The target was a lytic transglycosylase from Salinicola, a member of an enzyme family that cuts the peptidoglycan of bacterial cell walls. The site on it was formed mostly by helices, with neighboring loops and a little strand, and it mixed hydrophobic side chains with polar and positively charged ones.

Here is the target sequence: MRFMRDVEMIGSGRYPLRVRLAWGAHVSDAFVDALFALAARFGWSLDHVNWLMACMAFETGRTFDPAVRNAAGSGATGLIQFMPLTARGLGTTTDALAAMTAVEQLAFVEDYFRPYHRRISTLPDMYLAILLPAYVGRPGGAVLFTEGRVSYRQNAGLDADNDGRITKDEAAQRVQEMLIEGLRPAHARDVWQEEVAA

And here is the starting design, a 78-residue minibinder: NREELEKLLLETKEKFEKVEKELKEAESKDSDATPEEIKELAEKASILFFELSKFFHFFAAKFGPEFKEEHPEVAELF

Predicted structure:
Amino acid sequence: MRFMRDVEMIGSGRYPLRVRLAWGAHVSDAFVDALFALAARFGWSLDHVNWLMACMAFETGRTFDPAVRNAAGSGATGLIQFMPLTARGLGTTTDALAAMTAVEQLAFVEDYFRPYHRRISTLPDMYLAILLPAYVGRPGGAVLFTEGRVSYRQNAGLDADNDGRITKDEAAQRVQEMLIEGLRPAHARDVWQEEVAA
Amino acid sequence: NREELEKLLLETKEKFEKVEKELKEAESKDSDATPEEIKELAEKASILFFELSKFFHFFAAKFGPEFKEEHPEVAELF
């Protein structure tokens, strides 16, 4: 829940925090600044920020390329693989999103998460806001897909115990692995953030 | 515009149902569909299912909880 912190005294009277940003080595300084500003507007913790980074790494194949398209021809585009109708609902298009910088596209990531942000308390919540928003806030054992449905069949590899059901936690398992990978020294970035007295 | 988005929602629902029906027929004993054709239909159905789910729930969150009550035919898919 709380960030790991190193606190140094600064002449300004503020206390910078050193925090570890998952996948931070793969994004620009401007992206990091925009990301933490987004988090501040939502009241999100470092945990939330790192969950979102893991999700974006997963959705972009670790590239954070705002123009990345899904190879399957769905039209899914960018940092959270915006689907075409979702882009329309946000007042844009997937073509317009692909033409943006990653920093510019974060504004639409923020708009997408705005309806859900207060109900996201776990990594599975963060990922399911992207995958199947109906399950945000539900228990980790909630069943998403059952045997006999096309949704199960296309995701059967996620059925960890082979009981014909895929749970919320099972669906988020690959993103959990992405978070762990993103925190390794090769991928993470230590960033300084100001701690503001509450 | 809400009216345009609702039209797109219902059009997407109809596309999904059509593909699901085609998939069911392709998987029947009397079908001569190839495994590759079945795989393509299953992929199409999955894409439409997830797009419909994301769009419907984002739209419900934007316009309020009564939106789901106004579209029970979409809500029942989830």

Every structure here, and every gain, loss or tie, was computed rather than measured. The binder met the target mainly through its second helix, with some help from the first. In each round, a script made substitutions in the best binder so far, which we will call the reference.

## Round 1: Glu4 and Glu51

We begin with Glu4 to Ser and Glu51 to Phe. Glu4, in the first helix, formed a salt bridge with target Arg88. Glu51, in the second, lay against target Met83 and Leu85 and hydrogen-bonded to the Leu85 backbone. The calculation strongly disfavored the pair and gave no reliable binding pose. Phenylalanine cannot make that hydrogen bond, though either substitution could have contributed.

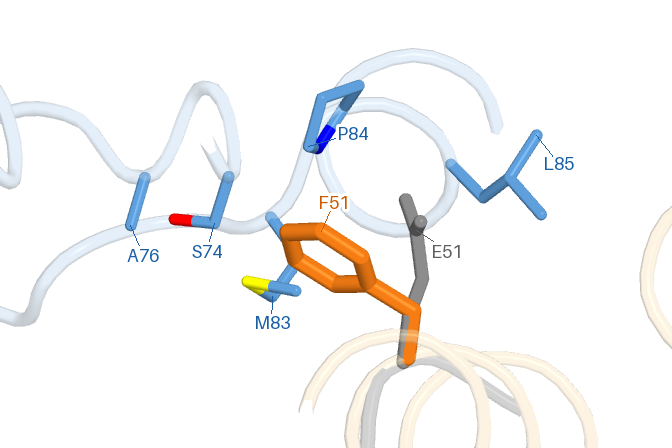
Glu51 to Phe, laid onto the reference pose, with the old side chain gray, the new one orange, and target residues including Met83, Pro84 and Leu85 blue. Dashes in these pictures mark polar contacts in a single prediction; the text goes by what most predictions agree on, which may be fewer bonds.

## Round 2: Glu51

Next came Glu51 to Leu alone, at the same spot beside target Met83 and Leu85. This was strongly disfavored too, and the binder could not be placed with confidence. Leucine offers similar bulk but no hydrogen-bond acceptor, which suggested that the carboxylate's bond to the target backbone mattered.

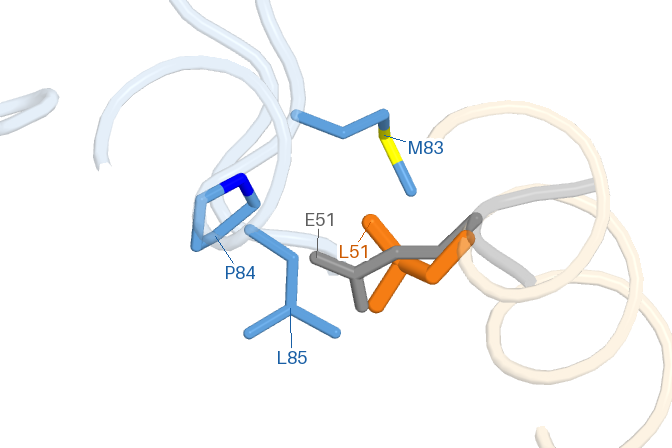
Glu51 to Leu, laid onto the reference pose, beside target Met83, Pro84 and Leu85.

## Round 3: Glu51

Glu51 to Trp put a broad aromatic ring in place of that same partner of target Leu85. The calculation disfavored it heavily, again leaving the pose uncertain. More hydrophobic surface apparently could not replace the glutamate, and the ring may also have crowded the site.

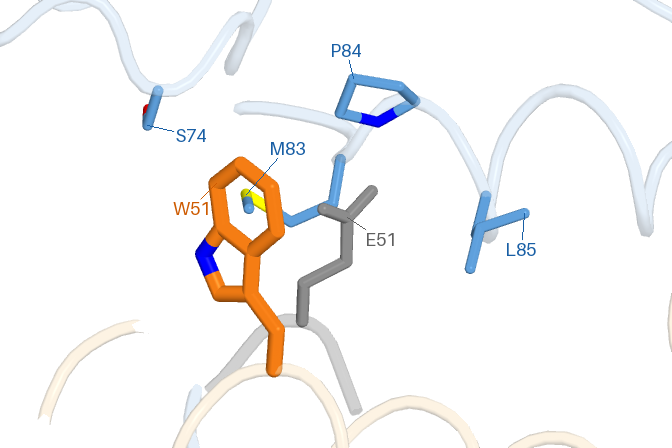
Glu51 to Trp, with target Ser74, Met83, Pro84 and Leu85.

## Round 4: Leu5

Back in the first helix, Leu5 to Glu changed a residue that only grazed target Gly89. The calculation was indifferent, so the starting design remained the reference. Glu5 brushed target Arg88 and Gly89, and binder Leu8 gained contact with Arg88. The new charge formed no salt bridge, perhaps explaining why it added nothing.

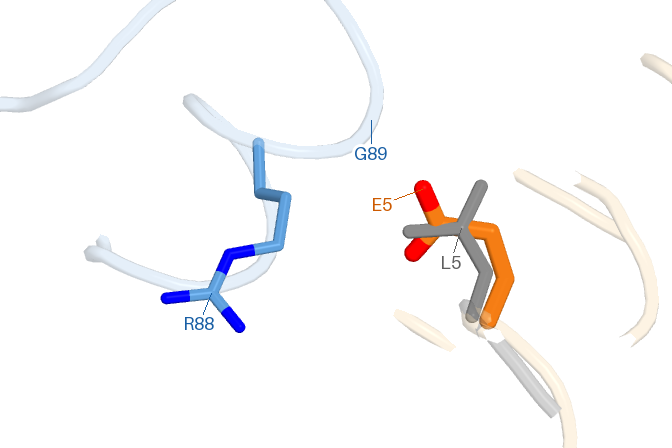
Leu5 to Glu, near target Arg88 and Gly89.

## Round 5: Glu4 and Phe58

Glu4 to Ile, at the salt bridge with target Arg88, came with Phe58 to Asp. Phe58, in the second helix, nestled against target Leu90, Tyr112 and Pro115, while its backbone hydrogen-bonded to target Tyr116. The pair was strongly disfavored, with no dependable pose. A small charged group would probably suit that hydrophobic patch poorly, although the two effects were not separated.

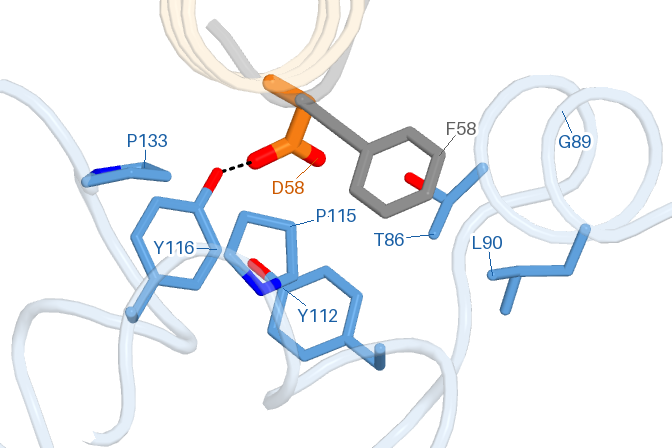
Phe58 to Asp, among target residues including Leu90, Tyr112, Pro115 and Tyr116.

## Round 6: Ser53 and Phe78

Now consider Ser53 to Ala with Phe78 to Leu. Ser53, in the second helix, lightly touched target Leu132 and Pro133; Phe78, at the chain's end, had no lasting contact. The calculation favored this variant, and it became the reference. Ala53 still skimmed Leu132, Leu78 just reached target Arg149, and binder Ala42 settled against target Arg153. Alanine may have steadied the helix, but these modest contacts did not reveal which substitution helped.

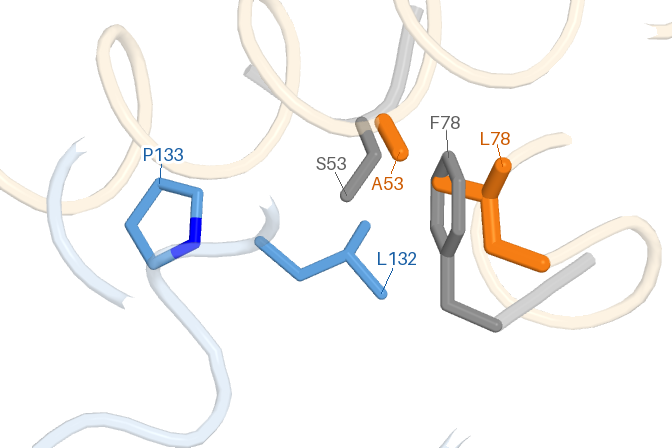
Ser53 to Ala and Phe78 to Leu, with target Leu132 and Pro133.

## Round 7: Phe50 and Glu51

Two neighbors changed together, Phe50 to Met and Glu51 to Lys. Phe50 rested on target Leu131, Leu132 and Phe145, while Glu51 held the backbone of target Leu85. This was disfavored by a wide margin, and no trustworthy pose emerged. Lysine cannot accept a hydrogen bond as glutamate does, and methionine lacks the flat ring, so both contacts may have suffered.

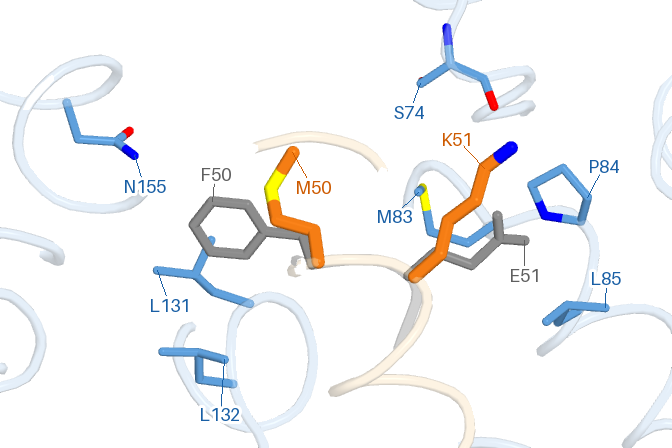
Phe50 to Met and Glu51 to Lys, laid onto the reference pose, near target Met83, Leu85, Leu131 and Leu132.

## Round 8: Phe49

Phe49 to Val shortened a second-helix residue that leaned on target Ser151. The calculation strongly disfavored it. Val49 made no consistent contact, and binder Ala42 lost its hold on target Arg153. Valine was probably too short to span the gap, and its branched shape is also less comfortable in a helix.

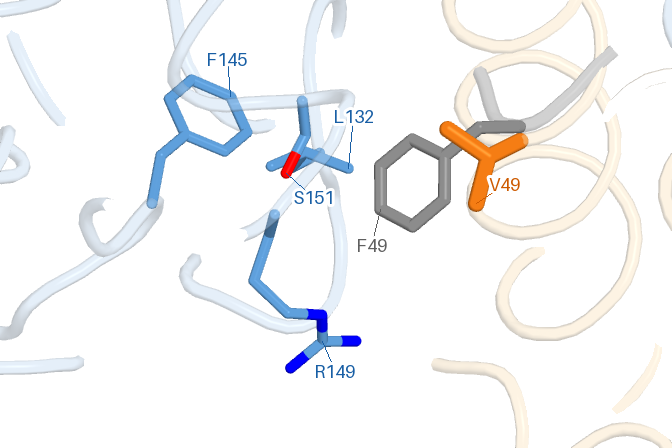
Phe49 to Val, with target Leu132, Phe145, Arg149 and Ser151.

## Round 9: Glu4 and Leu78

Near the two ends of the binder, Glu4 to Asp shortened the partner of target Arg88, and Leu78 to Ile reshaped the residue brushing target Arg149. The result was neutral, and neither was kept. Both positions lost steady contact with the target, which suggested that even the salt bridge was dispensable.

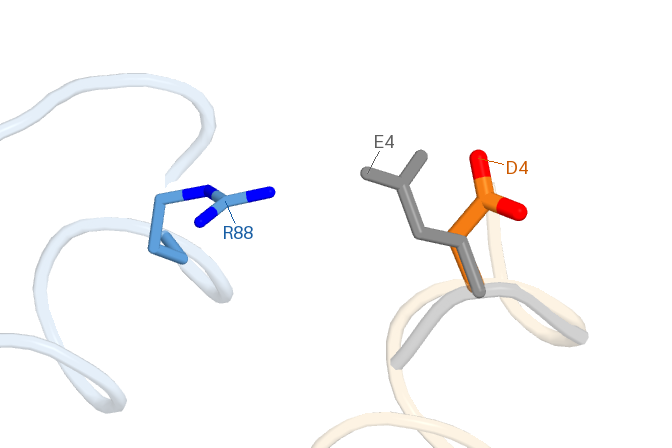
Glu4 to Asp, with target Arg88.

## Round 10: Glu51 and Lys54

Glu51 to Ile was paired with Lys54 to Met, one helical turn along. Both old residues touched target Met83 and hydrogen-bonded to the target backbone, Glu51 at Leu85 and Lys54 at Ile130; Lys54 also lay against target Leu131. The calculation heavily disfavored the pair and could not settle on a pose. Given rounds 2 and 3, losing Glu51 may have been enough, leaving methionine's effect unknown.

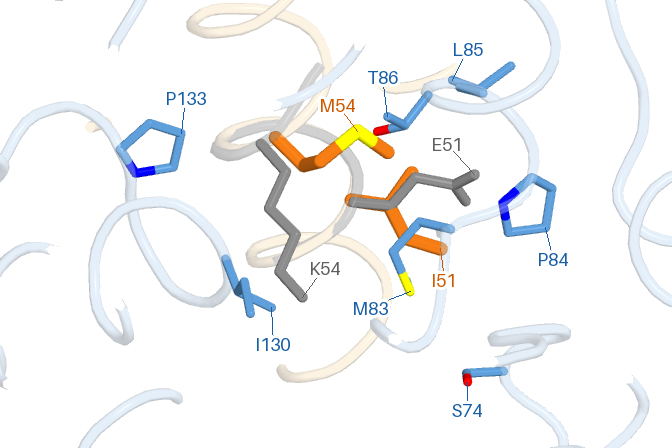
Glu51 to Ile and Lys54 to Met, laid onto the reference pose, near target Met83, Leu85, Ile130 and Pro133.

## Round 11: Phe50 and Ala61

Phe50 to Gly removed the ring facing target Leu131, Leu132 and Phe145, while Ala61 to Ser added a hydroxyl beside target Pro115 and Tyr116. The variant was strongly disfavored, its placement unresolved. Glycine would be expected to leave a cavity and loosen the helix, though serine might have added to the cost.

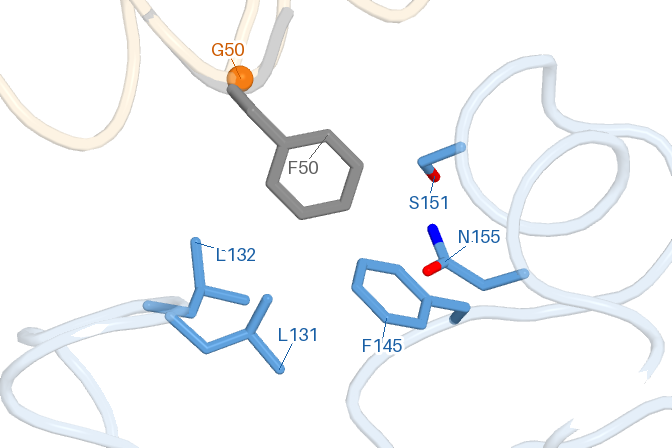
Phe50 to Gly, facing target residues including Leu131, Leu132 and Phe145.

## Round 12: Phe55

Phe55 to Ala trimmed a second-helix ring that sat against target Leu85. The calculation strongly favored it, making this the new reference. Ala55 still touched Leu85, and binder Leu9 and Phe59 now joined it as binder Thr12 lost that contact. Binder Phe58 also gained packing against target Tyr116. The likely reading is that the bulky ring had kept both helices from closing around Leu85.

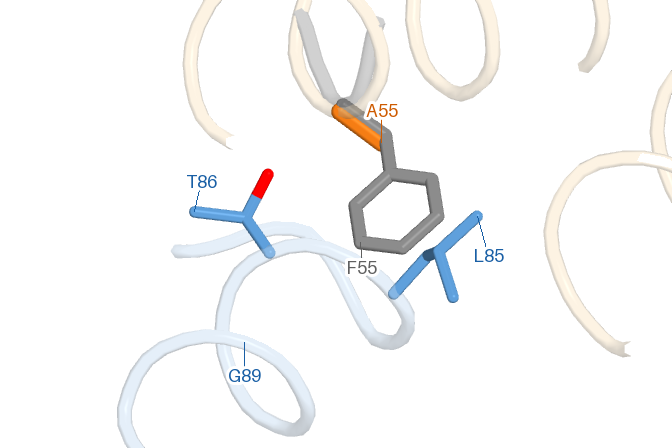
Phe55 to Ala, with target Leu85, Thr86 and Gly89.

## Round 13: Glu43

Glu43 to Ala removed a second-helix charge in faint contact with target Ala72 and Gln154. It was neither favored nor disfavored, and the reference stood. Ala43 still grazed Gln154, so the glutamate had probably contributed little.

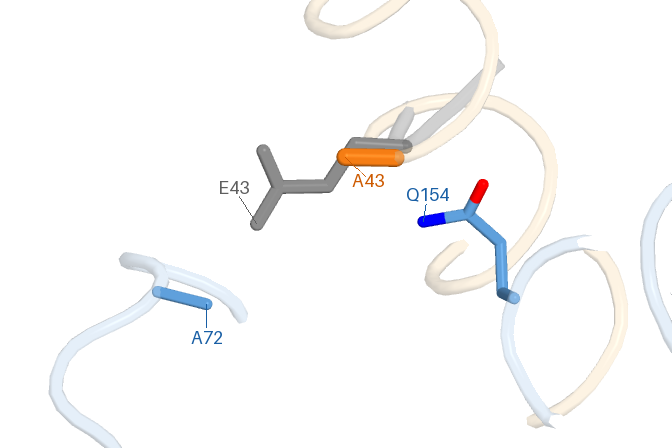
Glu43 to Ala, near target Ala72 and Gln154.

## Round 14: Lys39 and Lys54

Two second-helix lysines changed next, Lys39 to Glu and Lys54 to Ile. Lys39 had no regular partner, whereas Lys54 lay along target Met83 and Leu131 and bonded to the backbone of target Ile130. The pair was favored by the calculation and carried forward. Glu39 hydrogen-bonded to target Gln154, and Ile54 fitted against target Tyr112, Leu131 and Pro133. The gain could have come from the new polar contact, the hydrophobic packing, or both.

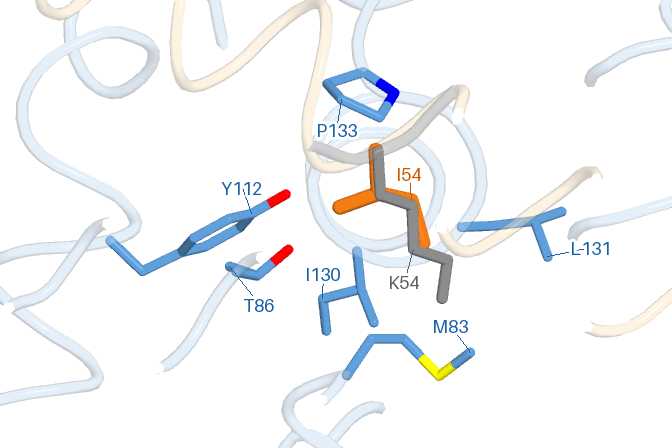
Lys54 to Ile, among target residues including Tyr112, Ile130, Leu131 and Pro133.

## Round 15: Glu43 and Ala55

Glu43 to Ala returned, this time with Ala55 to Gly. Glu43 had been skimming target Gln154, and Ala55 resting on target Leu85. The calculation showed no real preference, so the reference stayed. Ala43 kept its faint contact, while Gly55 only brushed target Leu85 and Thr86. Binder Thr12 replaced binder Leu8 and Leu9 against Leu85, suggesting that the first helix could adjust around either small residue.

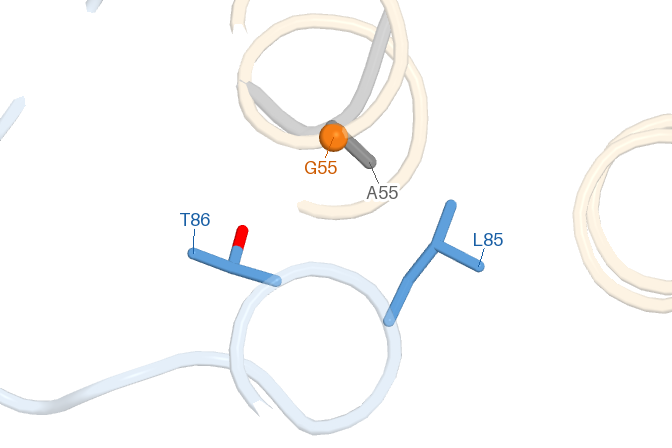
Ala55 to Gly, beside target Leu85 and Thr86.

## Round 16: Ala42 and Ala45

Ala42 to Glu and Ala45 to Val enlarged second-helix residues touching target Arg153 and Val150, respectively. The outcome was essentially a tie, and neither was retained. Both new side chains met Val150, and Glu42 formed a salt bridge with Arg153. However, binder Glu39 lost its bond to target Gln154, and binder Phe49 lost its packing against target Ser151, so gains and losses plausibly canceled.

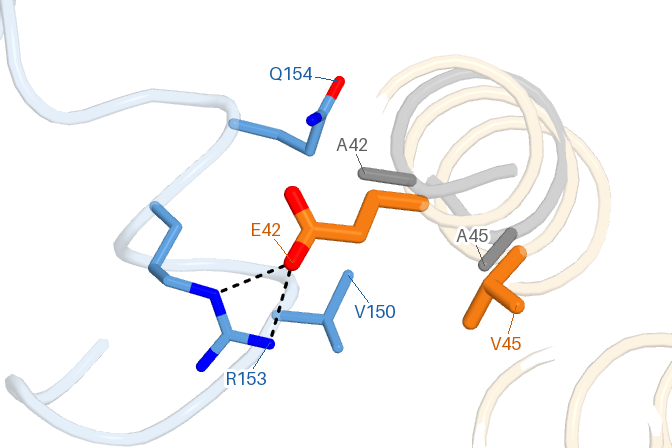
Ala42 to Glu and Ala45 to Val, with target Val150, Arg153 and Gln154.

## Round 17: Ala53 and His57

Ala53 to Leu came with His57 to Met, a turn farther along. Ala53 scarcely reached target Leu132, while His57 lay over target Pro133 and Ala134. The calculation disfavored the pair. Leu53 now pressed on Leu132 and Met57 kept the histidine's partners, but binder Ile54 lost packing with target Pro133, as did binder Phe58 with target Tyr116. One or both substitutions may have nudged the helix out of its seat.

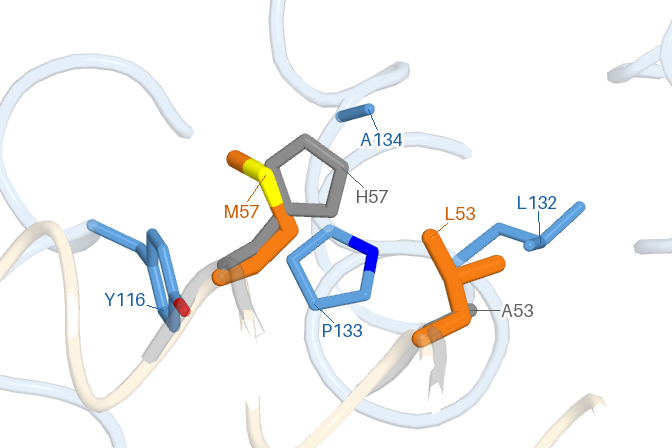
Ala53 to Leu and His57 to Met, with target Tyr116, Leu132, Pro133 and Ala134.

## Round 18: Glu43 and Phe59

Glu43 to Gln changed the residue grazing target Gln154, and Phe59 to Ser replaced a second-helix ring covering target Leu85 and Gly89. This variant was disfavored. Gln43 lightly touched target Ala72 and Gln154, while Ser59 had no stable contact. Binder Leu5 shifted from target Arg88 to Leu85, and binder Phe58 lost contact with Gly89. Since position 43 had tolerated alanine, the missing ring was the likelier cause, though it was not tested alone.

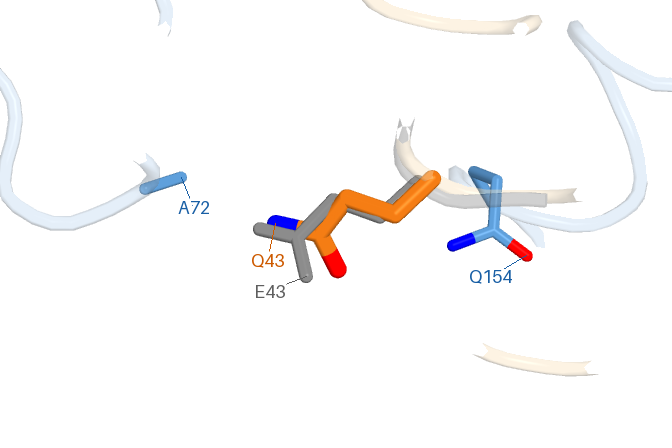
Glu43 to Gln, near target Ala72 and Gln154.

## What the target wanted

The best design overall came from round 14, and the calculation strongly favored it over the start, with a confidently predicted interface. It carried Lys39 to Glu, Ser53 to Ala, Lys54 to Ile, Phe55 to Ala and Phe78 to Leu.

Here is its sequence: NREELEKLLLETKEKFEKVEKELKEAESKDSDATPEEIEELAEKASILFFELAIAFHFFAAKFGPEFKEEHPEVAELL

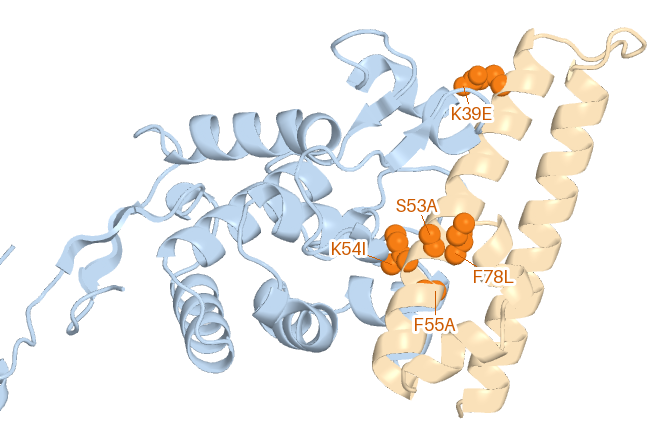
The whole final complex, with the target pale blue, the binder pale orange, and side chains that differ from the start as orange spheres.

The predictions favored an interface carried by the binder's second helix. They called for glutamate at position 51, bonded to the backbone of target Leu85, and phenylalanine at 49, reaching target Ser151. Paired substitutions also supported keeping aromatic rings at 50, against target Leu131, Leu132 and Phe145; at 58, against target Leu90, Tyr112 and Pro115; and at 59, over target Leu85 and Gly89.

Beside those large side chains, the predictions favored a small one at binder position 55, apparently leaving room for target Leu85. Alanine at 53, hydrophobic isoleucine at 54 and glutamate at 39 each belonged to a favored pair, while positions 4, 5, 42, 43 and 45 tolerated some change.

For predicted binding, then, the things to avoid were replacing the binder's Glu51, stripping its supporting aromatic rings, and putting a bulky ring at 55. An added contact was no guarantee of improvement when the residues around it lost theirs.